Biochemist: One cysteine stands out at this site, the second in the CXXCH motif through which c-type cytochromes attach their heme. The target is cytochrome c from Thiomicrorhabdus: MTKEVVEDAQAAVEASTETASAGVNGQQAYSTCIGCHGANGEGGVGPQLNNQAPADIVAKLEKYKAGEQMGPMTGMMAPMAQGLSSEQMEAIAAFIGAK

The starting binder is a nanobody, numbered sequentially rather than by an antibody scheme: QVQLQESGGGLVAAGGSLRLSCAASGNIDSIDVMGWYRQAPGKERELVASILSDGRTDYADSVKGRFTISRDNAKNTVYLAMASLKPEDTAVYYCAALSFRRDYYTGLLILSDAYWGQGTQVTVSS

This is the structural model for those sequences.
């Protein structure tokens, strides 16, 4: 590949990373949550999410990621939250939270 | 297939104690988490205590300090010791067993299987 094409690909990857963070597909990012929280956030193994404000969902995910004790799901949710970026958390919350 | 059988429920006066048991059988090697849920009349089922395979326990605030979850790995049995029971603790209690796997593409944990017992009634009289 020419240097210019490589630079364009790297810029696209960097822009895609920033855009993916800002434009992260919430439905896709939520796919790993479905087993516990339901396809529509109705709950199951985990609590209902579609009755919570998106900002509250993000705040809870950030607390889990930080290792805060959040109740009976902490041991399960902490490692899951640790795998998420802040942008993924925002996209998930906007997708599944209360409208 | 994993089968869970709860026992130990019943009627108890407020301030009393009970111990629930949940015996697991079948293909139990993959179980990562066991927990106790409860469902009171007209309420959604809620997790009250969990125990991970490494021994970590977590509790709902409403039961912390009164309930203790424990596991006997040799018997594949999980216990919920309930003390200082309140009428608000009246519910059907369900044992659950959960297995997780890492999603190859995202690296995130996803629920692979969830198994549920048939439930045992706990009634706390005032």
């Amino acid at each position: 590949m020419t240097k210019e094409v490589v630079e364009d690909a790297q810029a696209a990857v960097e822009a895609s990373t920033e855009t993916a963070s800002a434009g992260v597909n919430g439905q896709q990012a939520y796919s790993t949550c479905i087993g516990c929280h339901g396809a529509n956030g109705e709950g199951g193994v985990g609590p209902q999410l579609n009755n919570q404000a998106p900002a509250d969902i993000v705040a809870k995910l950030e607390k889990y990621k930080a290792g805060e004790q959040m109740g009976p799901m902490t041991g399960m949710m902490a490692p899951m939250a640790q795998g998420l970026s802040s942008e993924q958390m925002e996209a998930i919350a906007a997708f599944i939270g209360a409208k | 297939q994993v089968q869970l059988q709860e026992s130990g429920g019943g009627l108890v006066a407020a301030g009393g104690s009970l111990r629930l048991s949940c015996a697991a059988s079948g293909n139990i090697d993959s179980i990562d988490v066991m927990g106790w849920y409860r469902q009171a009349p007209g309420k959604e089922r809620e997790l009250v205590a969990s125990i991970l395979s490494d021994g970590r326990t977590d509790y709902a605030d409403s039961v912390k300090g009164r309930f203790t979850i424990s596991r006997d790995n040799a018997k594949n049995t999980v216990y919920l010791a309930m003390a200082s029971l309140k009428p608000e603790d009246t519910a059907v209690y369900y044992c659950a067993a959960l297995s997780f796997r890492r999603d190859y593409y995202t690296g995130l944990l996803i629920l692979s299987d969830a198994y549920w017992g048939q439930g045992t009634q706990v009634t706390v009289s005032s």

Structural biologist: That cysteine is the target's C36. The binder's CDR3 lies against it and the helical residues T32, M76, P79 and M80, while CDR2 and the framework cover the target's V45 and P72 to G75. Every structure and outcome here is predicted, with no binding measured.

Biochemist: What does L108->R in CDR3 do?

Structural biologist: It is predicted to strengthen binding, and this becomes the working design. Leucine rests against the target's T32 and G83. Arginine keeps T32, reaches L84, and hydrogen bonds to T32 and the A29 backbone. Its long stem and polar tip seem to suit this partly polar patch.

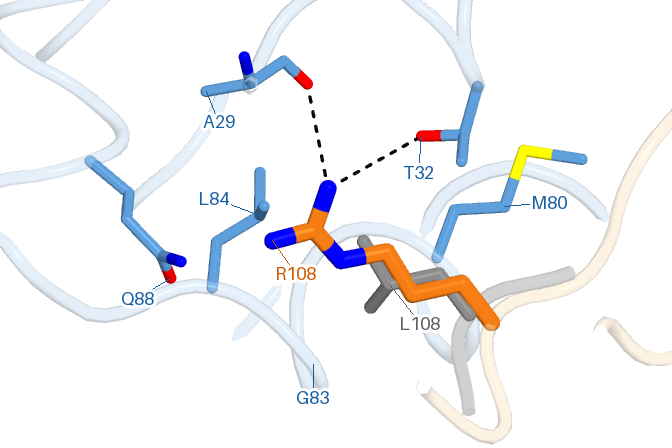
L108->R near the target's A29, T32 and L84, with the old side chain gray, the new one orange and target residues blue. Only one of the repeated predictions is pictured each time, with dashes for its possible hydrogen bonds; some don't hold up in repeat predictions, and the text doesn't count them.

Biochemist: And D58->K/Y59->Q/L109->N/I110->P, across CDR2 and CDR3?

Structural biologist: Those are predicted to weaken binding greatly, leaving no reliable placement for the binder. In the working design, D58 hydrogen bonds to the target's G75 backbone, Y59 grazes G71 and P72, L109 covers P79 and M80, and I110 meets T32. Charge reversal, lost hydrophobic surface or a constrained loop could each contribute.

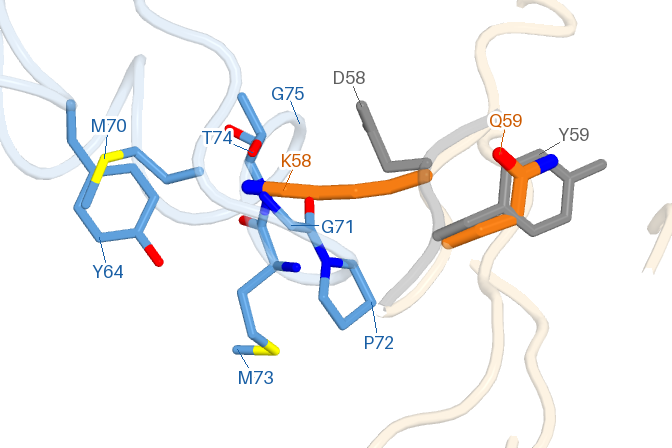
D58->K/Y59->Q laid onto the earlier pose, near the target's G71, P72 and G75.

Biochemist: How about L98->F/R108->D/L109->I/A114->G, all in CDR3?

Structural biologist: The set is predicted to be very harmful. The complex is too uncertain to show new contacts. Aspartate cannot copy the reach or hydrogen bond donors that R108 offers the target's A29 and T32, but the other edits, beside its V45, M76, P79 and M80, prevent assigning blame.

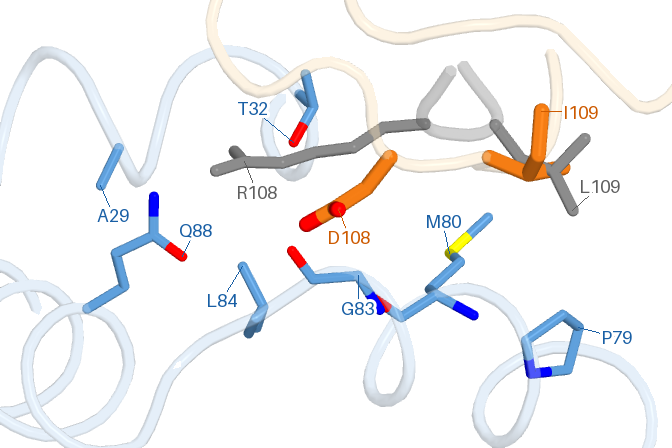
L109->I/R108->D overlaid on the earlier pose, by the target's A29, T32, P79 and M80.

Biochemist: What comes of R56->Y/D58->S/Y59->R in CDR2, together with L98->I?

Structural biologist: Binding is predicted to weaken sharply. Y56 gains a hydrogen bond to the target's Q69, and positions 59 and 98 keep their partners. S58 still touches the target's P72 but loses the bond to the G75 backbone. That loss may matter, though this trial doesn't isolate it.

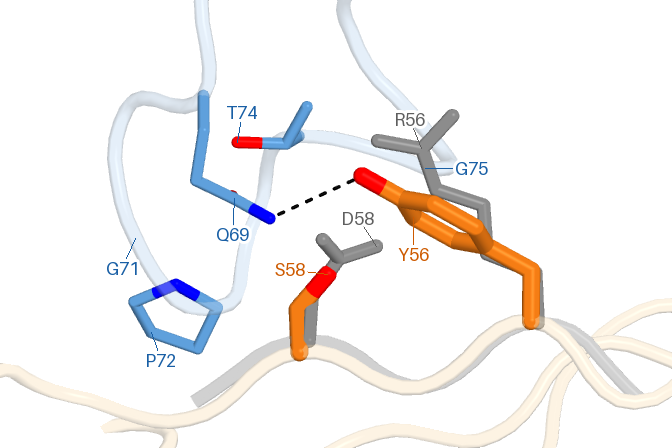
D58->S/R56->Y with the target's Q69, P72 and G75.

Biochemist: What about D58->E/L111->V, two conservative edits?

Structural biologist: The pair is predicted to be very harmful, and no dependable pose emerges. Glutamate keeps the charge but may overshoot the target's G75 backbone. In CDR3, valine may fall short of the target's G35 and C36, where leucine sits. Either could be responsible.

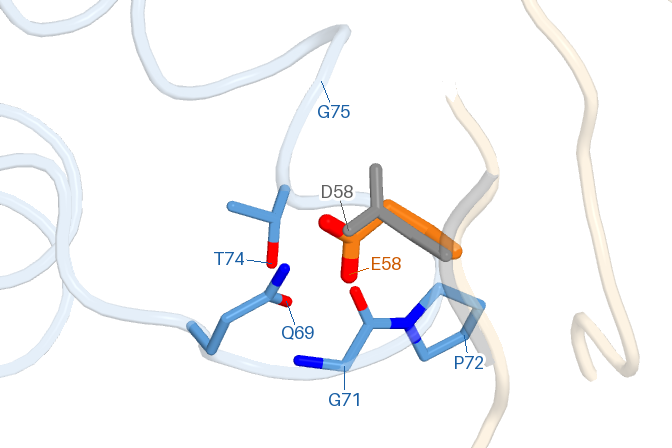
D58->E placed on the earlier pose, near the target's P72 and G75.

Biochemist: Take V33->I/R56->S/R108->Y/L109->Y, spanning all three CDRs.

Structural biologist: Together they are predicted to weaken binding severely, with the binder's position unresolved. They alter the residues touching the target's M76, G75, T32 and P79, respectively. Two neighboring tyrosines might crowd the interface, and the R108 hydrogen bonds are given up, but the cause stays open.

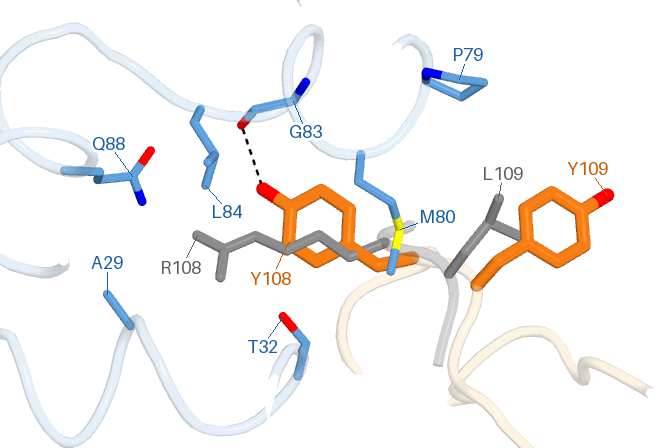
R108->Y/L109->Y near the target's T32, P79 and M80.

Biochemist: How does S30->N/L52->N/L98->F/L109->P fare?

Structural biologist: This combination is predicted to be helpful, and all four edits enter the working design. CDR1 position 30 makes no steady contact either way, and N52 in CDR2 only skims the target's G75, which leucine covers. F98 keeps the target's V45 and M76, and P109 keeps P79 and M80. The binder's D103 now touches T32, and R108 adds G83. A larger hydrophobic face or a stiffer CDR3 might help, but no edit earns individual credit.

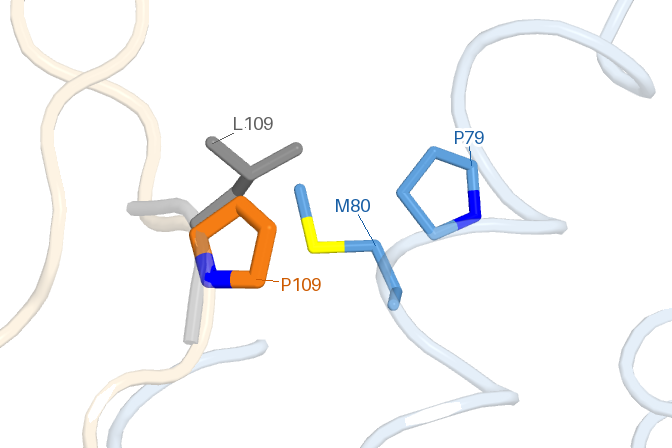
L109->P against the target's P79 and M80.

Biochemist: And N52->L/I110->Y, which puts the leucine back?

Structural biologist: The pair is predicted to strengthen binding, so both join the working design. L52 again lies against the target's G75, where the absent side chain may leave room for close packing. Y110 meets the target's T32, as isoleucine does, while the binder's D103 loses that contact. The two contributions can't be separated.

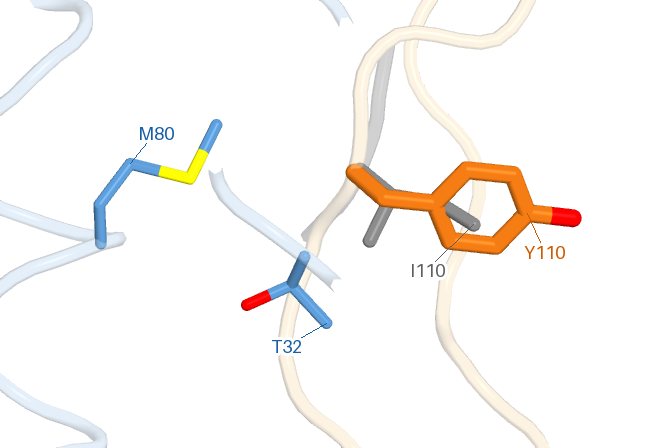
I110->Y beside the target's T32 and M80.

Biochemist: What does R56->E do alone?

Structural biologist: It is predicted to be harmless, with no real gain, so R56 stays. Arginine leans on the target's G75, whereas glutamate just brushes T74 and G75, and the binder's D58 picks up T74. With neither forming a salt bridge to the target, charge seems to matter little here.

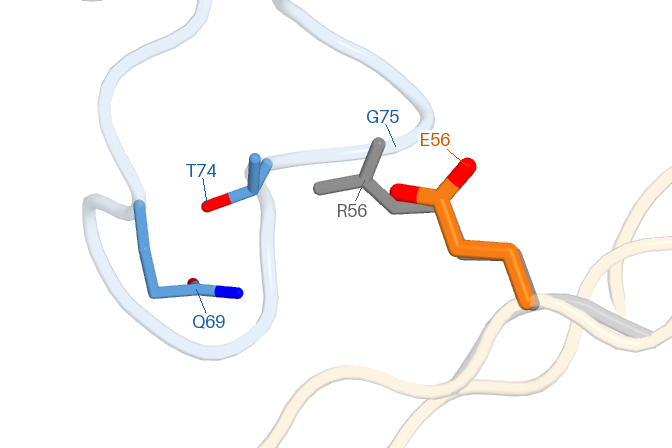
R56->E near the target's Q69, T74 and G75.

Biochemist: And a larger ring in CDR3, F100->W?

Structural biologist: That is predicted to weaken binding. Phenylalanine touches the target's C36, M76 and M80, while tryptophan keeps only C36 and M76. Sulfur-containing side chains pair well with aromatic rings, but the bulkier indole apparently fits this cluster less well.

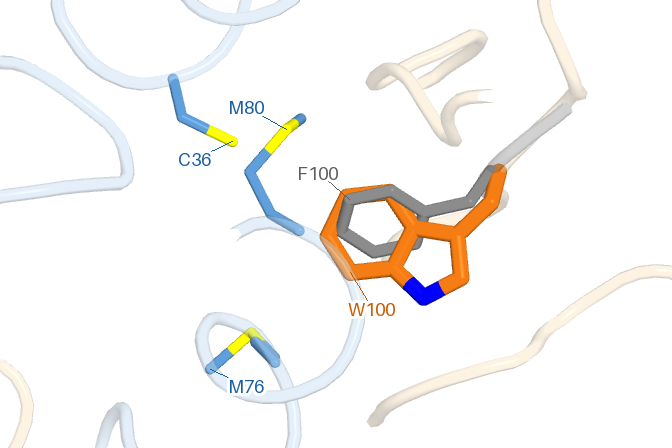
F100->W among the target's C36, M76 and M80.

Biochemist: What happens with R56->S/F100->Y/R108->T/P109->W?

Structural biologist: They are predicted to be very harmful, and no trustworthy complex forms. Y100 would bring a hydroxyl toward the target's methionines, T108 is probably too short to reach A29, and W109 adds bulk near P79. These remain guesses, especially with position 56 changing too.

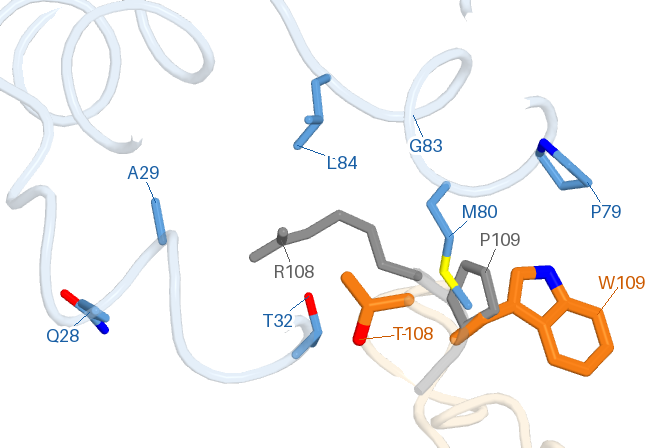
R108->T/P109->W near the target's A29, T32, P79 and M80.

Biochemist: How about F100->L?

Structural biologist: This edit is predicted to weaken binding greatly. Leucine loses the target's C36 and M76 and scarcely reaches M80, and a new contact between the binder's L111 and the target's V45 doesn't compensate. Being hydrophobic seems insufficient. With tryptophan also worse, phenylalanine's size and flat shape look well matched.

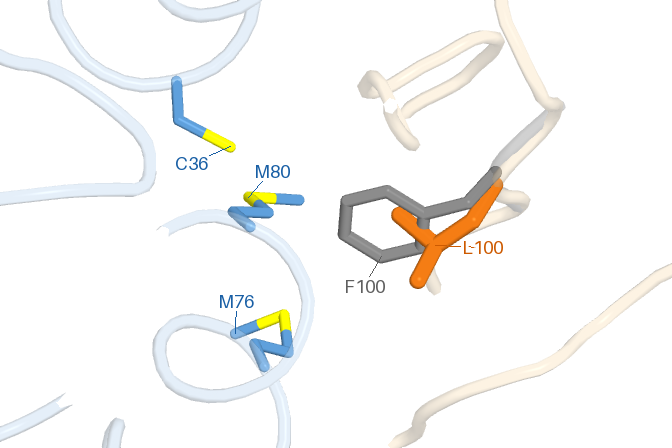
F100->L with the target's C36, M76 and M80.

Biochemist: What of D58->R by itself?

Structural biologist: It is predicted to be very harmful, leaving the binder without a credible position. Aspartate sits against the target's P72 and accepts a hydrogen bond from the G75 backbone, a role that long, positive arginine cannot fill. This could also explain the earlier lysine, serine and glutamate results, though those came with other edits.

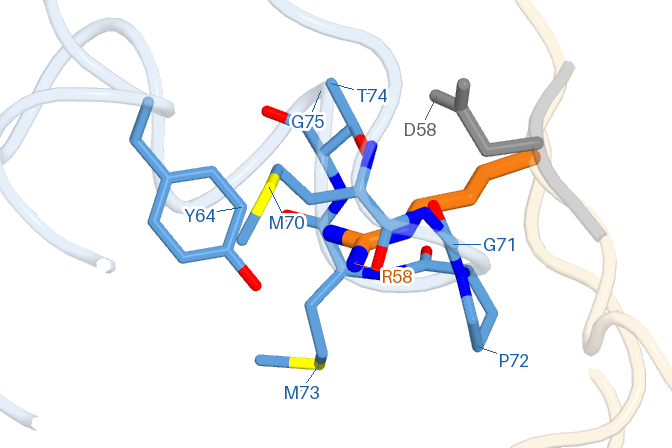
D58->R superimposed on the earlier pose, by the target's P72 and G75.

Biochemist: And L111->Y?

Structural biologist: Binding is predicted to weaken a great deal. Leucine lies on the target's G35 and C36. Tyrosine leaves G35, touches C36, M76 and M80, and hydrogen bonds to the M76 backbone, while the binder's W116 gains V45. But F100 loses the target's C36 and M76, and R108 loses G83. The tyrosine appears to displace F100, costing more than it adds.

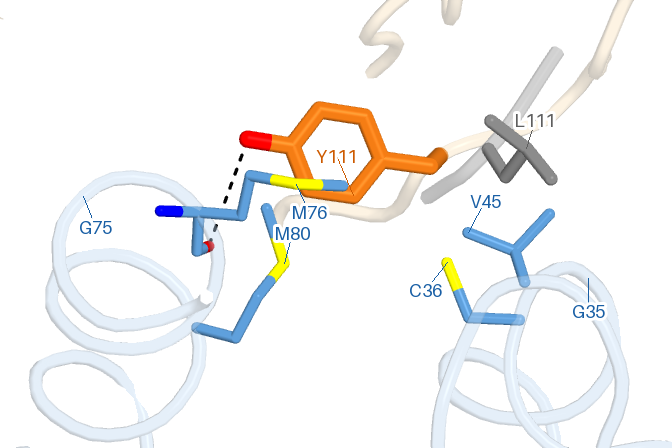
L111->Y near the target's G35, C36, M76 and M80.

Biochemist: What does P109->L, restoring the starting residue, do?

Structural biologist: It is predicted to be harmless, changing little, and P109 stays. Both residues cover the target's P79 and M80, although with leucine the binder's R108 loses G83. Either nonpolar side chain seems adequate, so proline's rigidity is unlikely to explain the earlier gain alone.

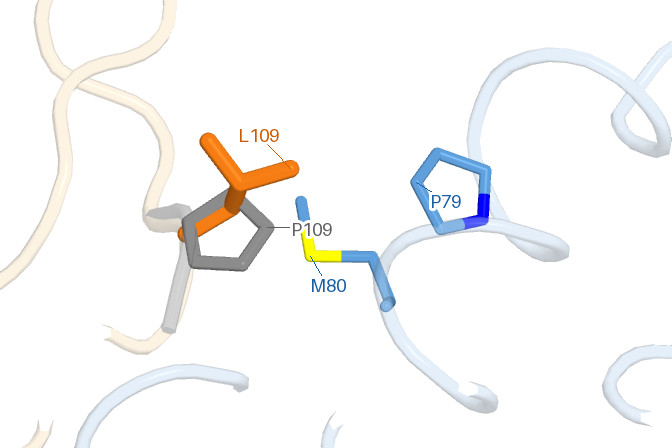
P109->L beside the target's P79 and M80.

Biochemist: And S50->G/L52->Y/R56->F/R108->W?

Structural biologist: That set is predicted to weaken binding drastically, with no convincing pose. Glycine removes the CDR2 hydroxyl available to bond with the target's P72 backbone, two rings replace the residues on G75, and tryptophan replaces the arginine bonded to A29 and T32. Their separate effects are unknown.

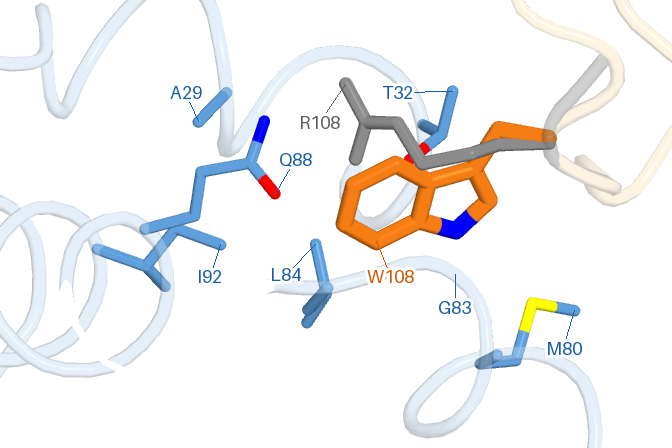
R108->W laid onto the earlier pose, near the target's A29, T32 and L84.

Biochemist: Which design comes out best overall?

Structural biologist: The one carrying S30->N/L98->F/L108->R/L109->P/I110->Y, which is predicted to bind far better than the start, with a confidently modelled interface: QVQLQESGGGLVAAGGSLRLSCAASGNIDNIDVMGWYRQAPGKERELVASILSDGRTDYADSVKGRFTISRDNAKNTVYLAMASLKPEDTAVYYCAAFSFRRDYYTGRPYLSDAYWGQGTQVTVSS

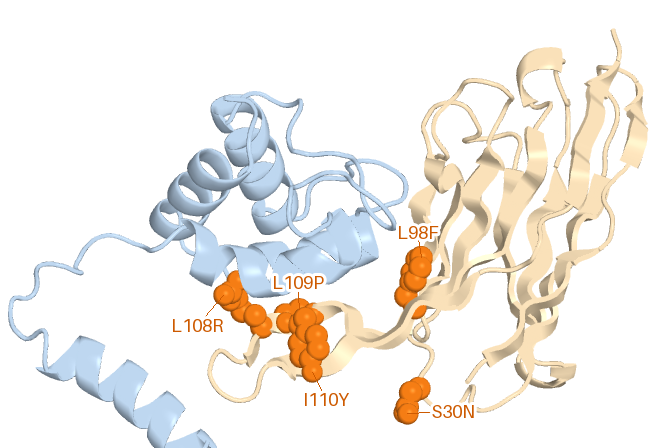
The whole final complex, with the target pale blue, the binder pale orange and side chains differing from the start as orange spheres.

Biochemist: So what does this target want from a binder?

Structural biologist: The predictions favor phenylalanine at binder position 100 against the target's C36, M76 and M80, with leucine at 111 beside it on G35 and C36. They favor a short acceptor, aspartate, at 58 for the target's G75 backbone, and arginine at 108 for its A29 and T32.

Proline or leucine serves at binder position 109, and 56 tolerates either charge. L52, F98 and Y110 belong to improved combinations, without individual proof. The binder's Y37 and S50 keep hydrogen bonds to the target's V45 and P72 backbones, with V33, L47 and A60 adding nonpolar contact, though none is tested alone.

The predictions argue against arginine at 58, against leucine or tryptophan at 100, and against a ring at 111 that competes with F100, even when it brings a new hydrogen bond.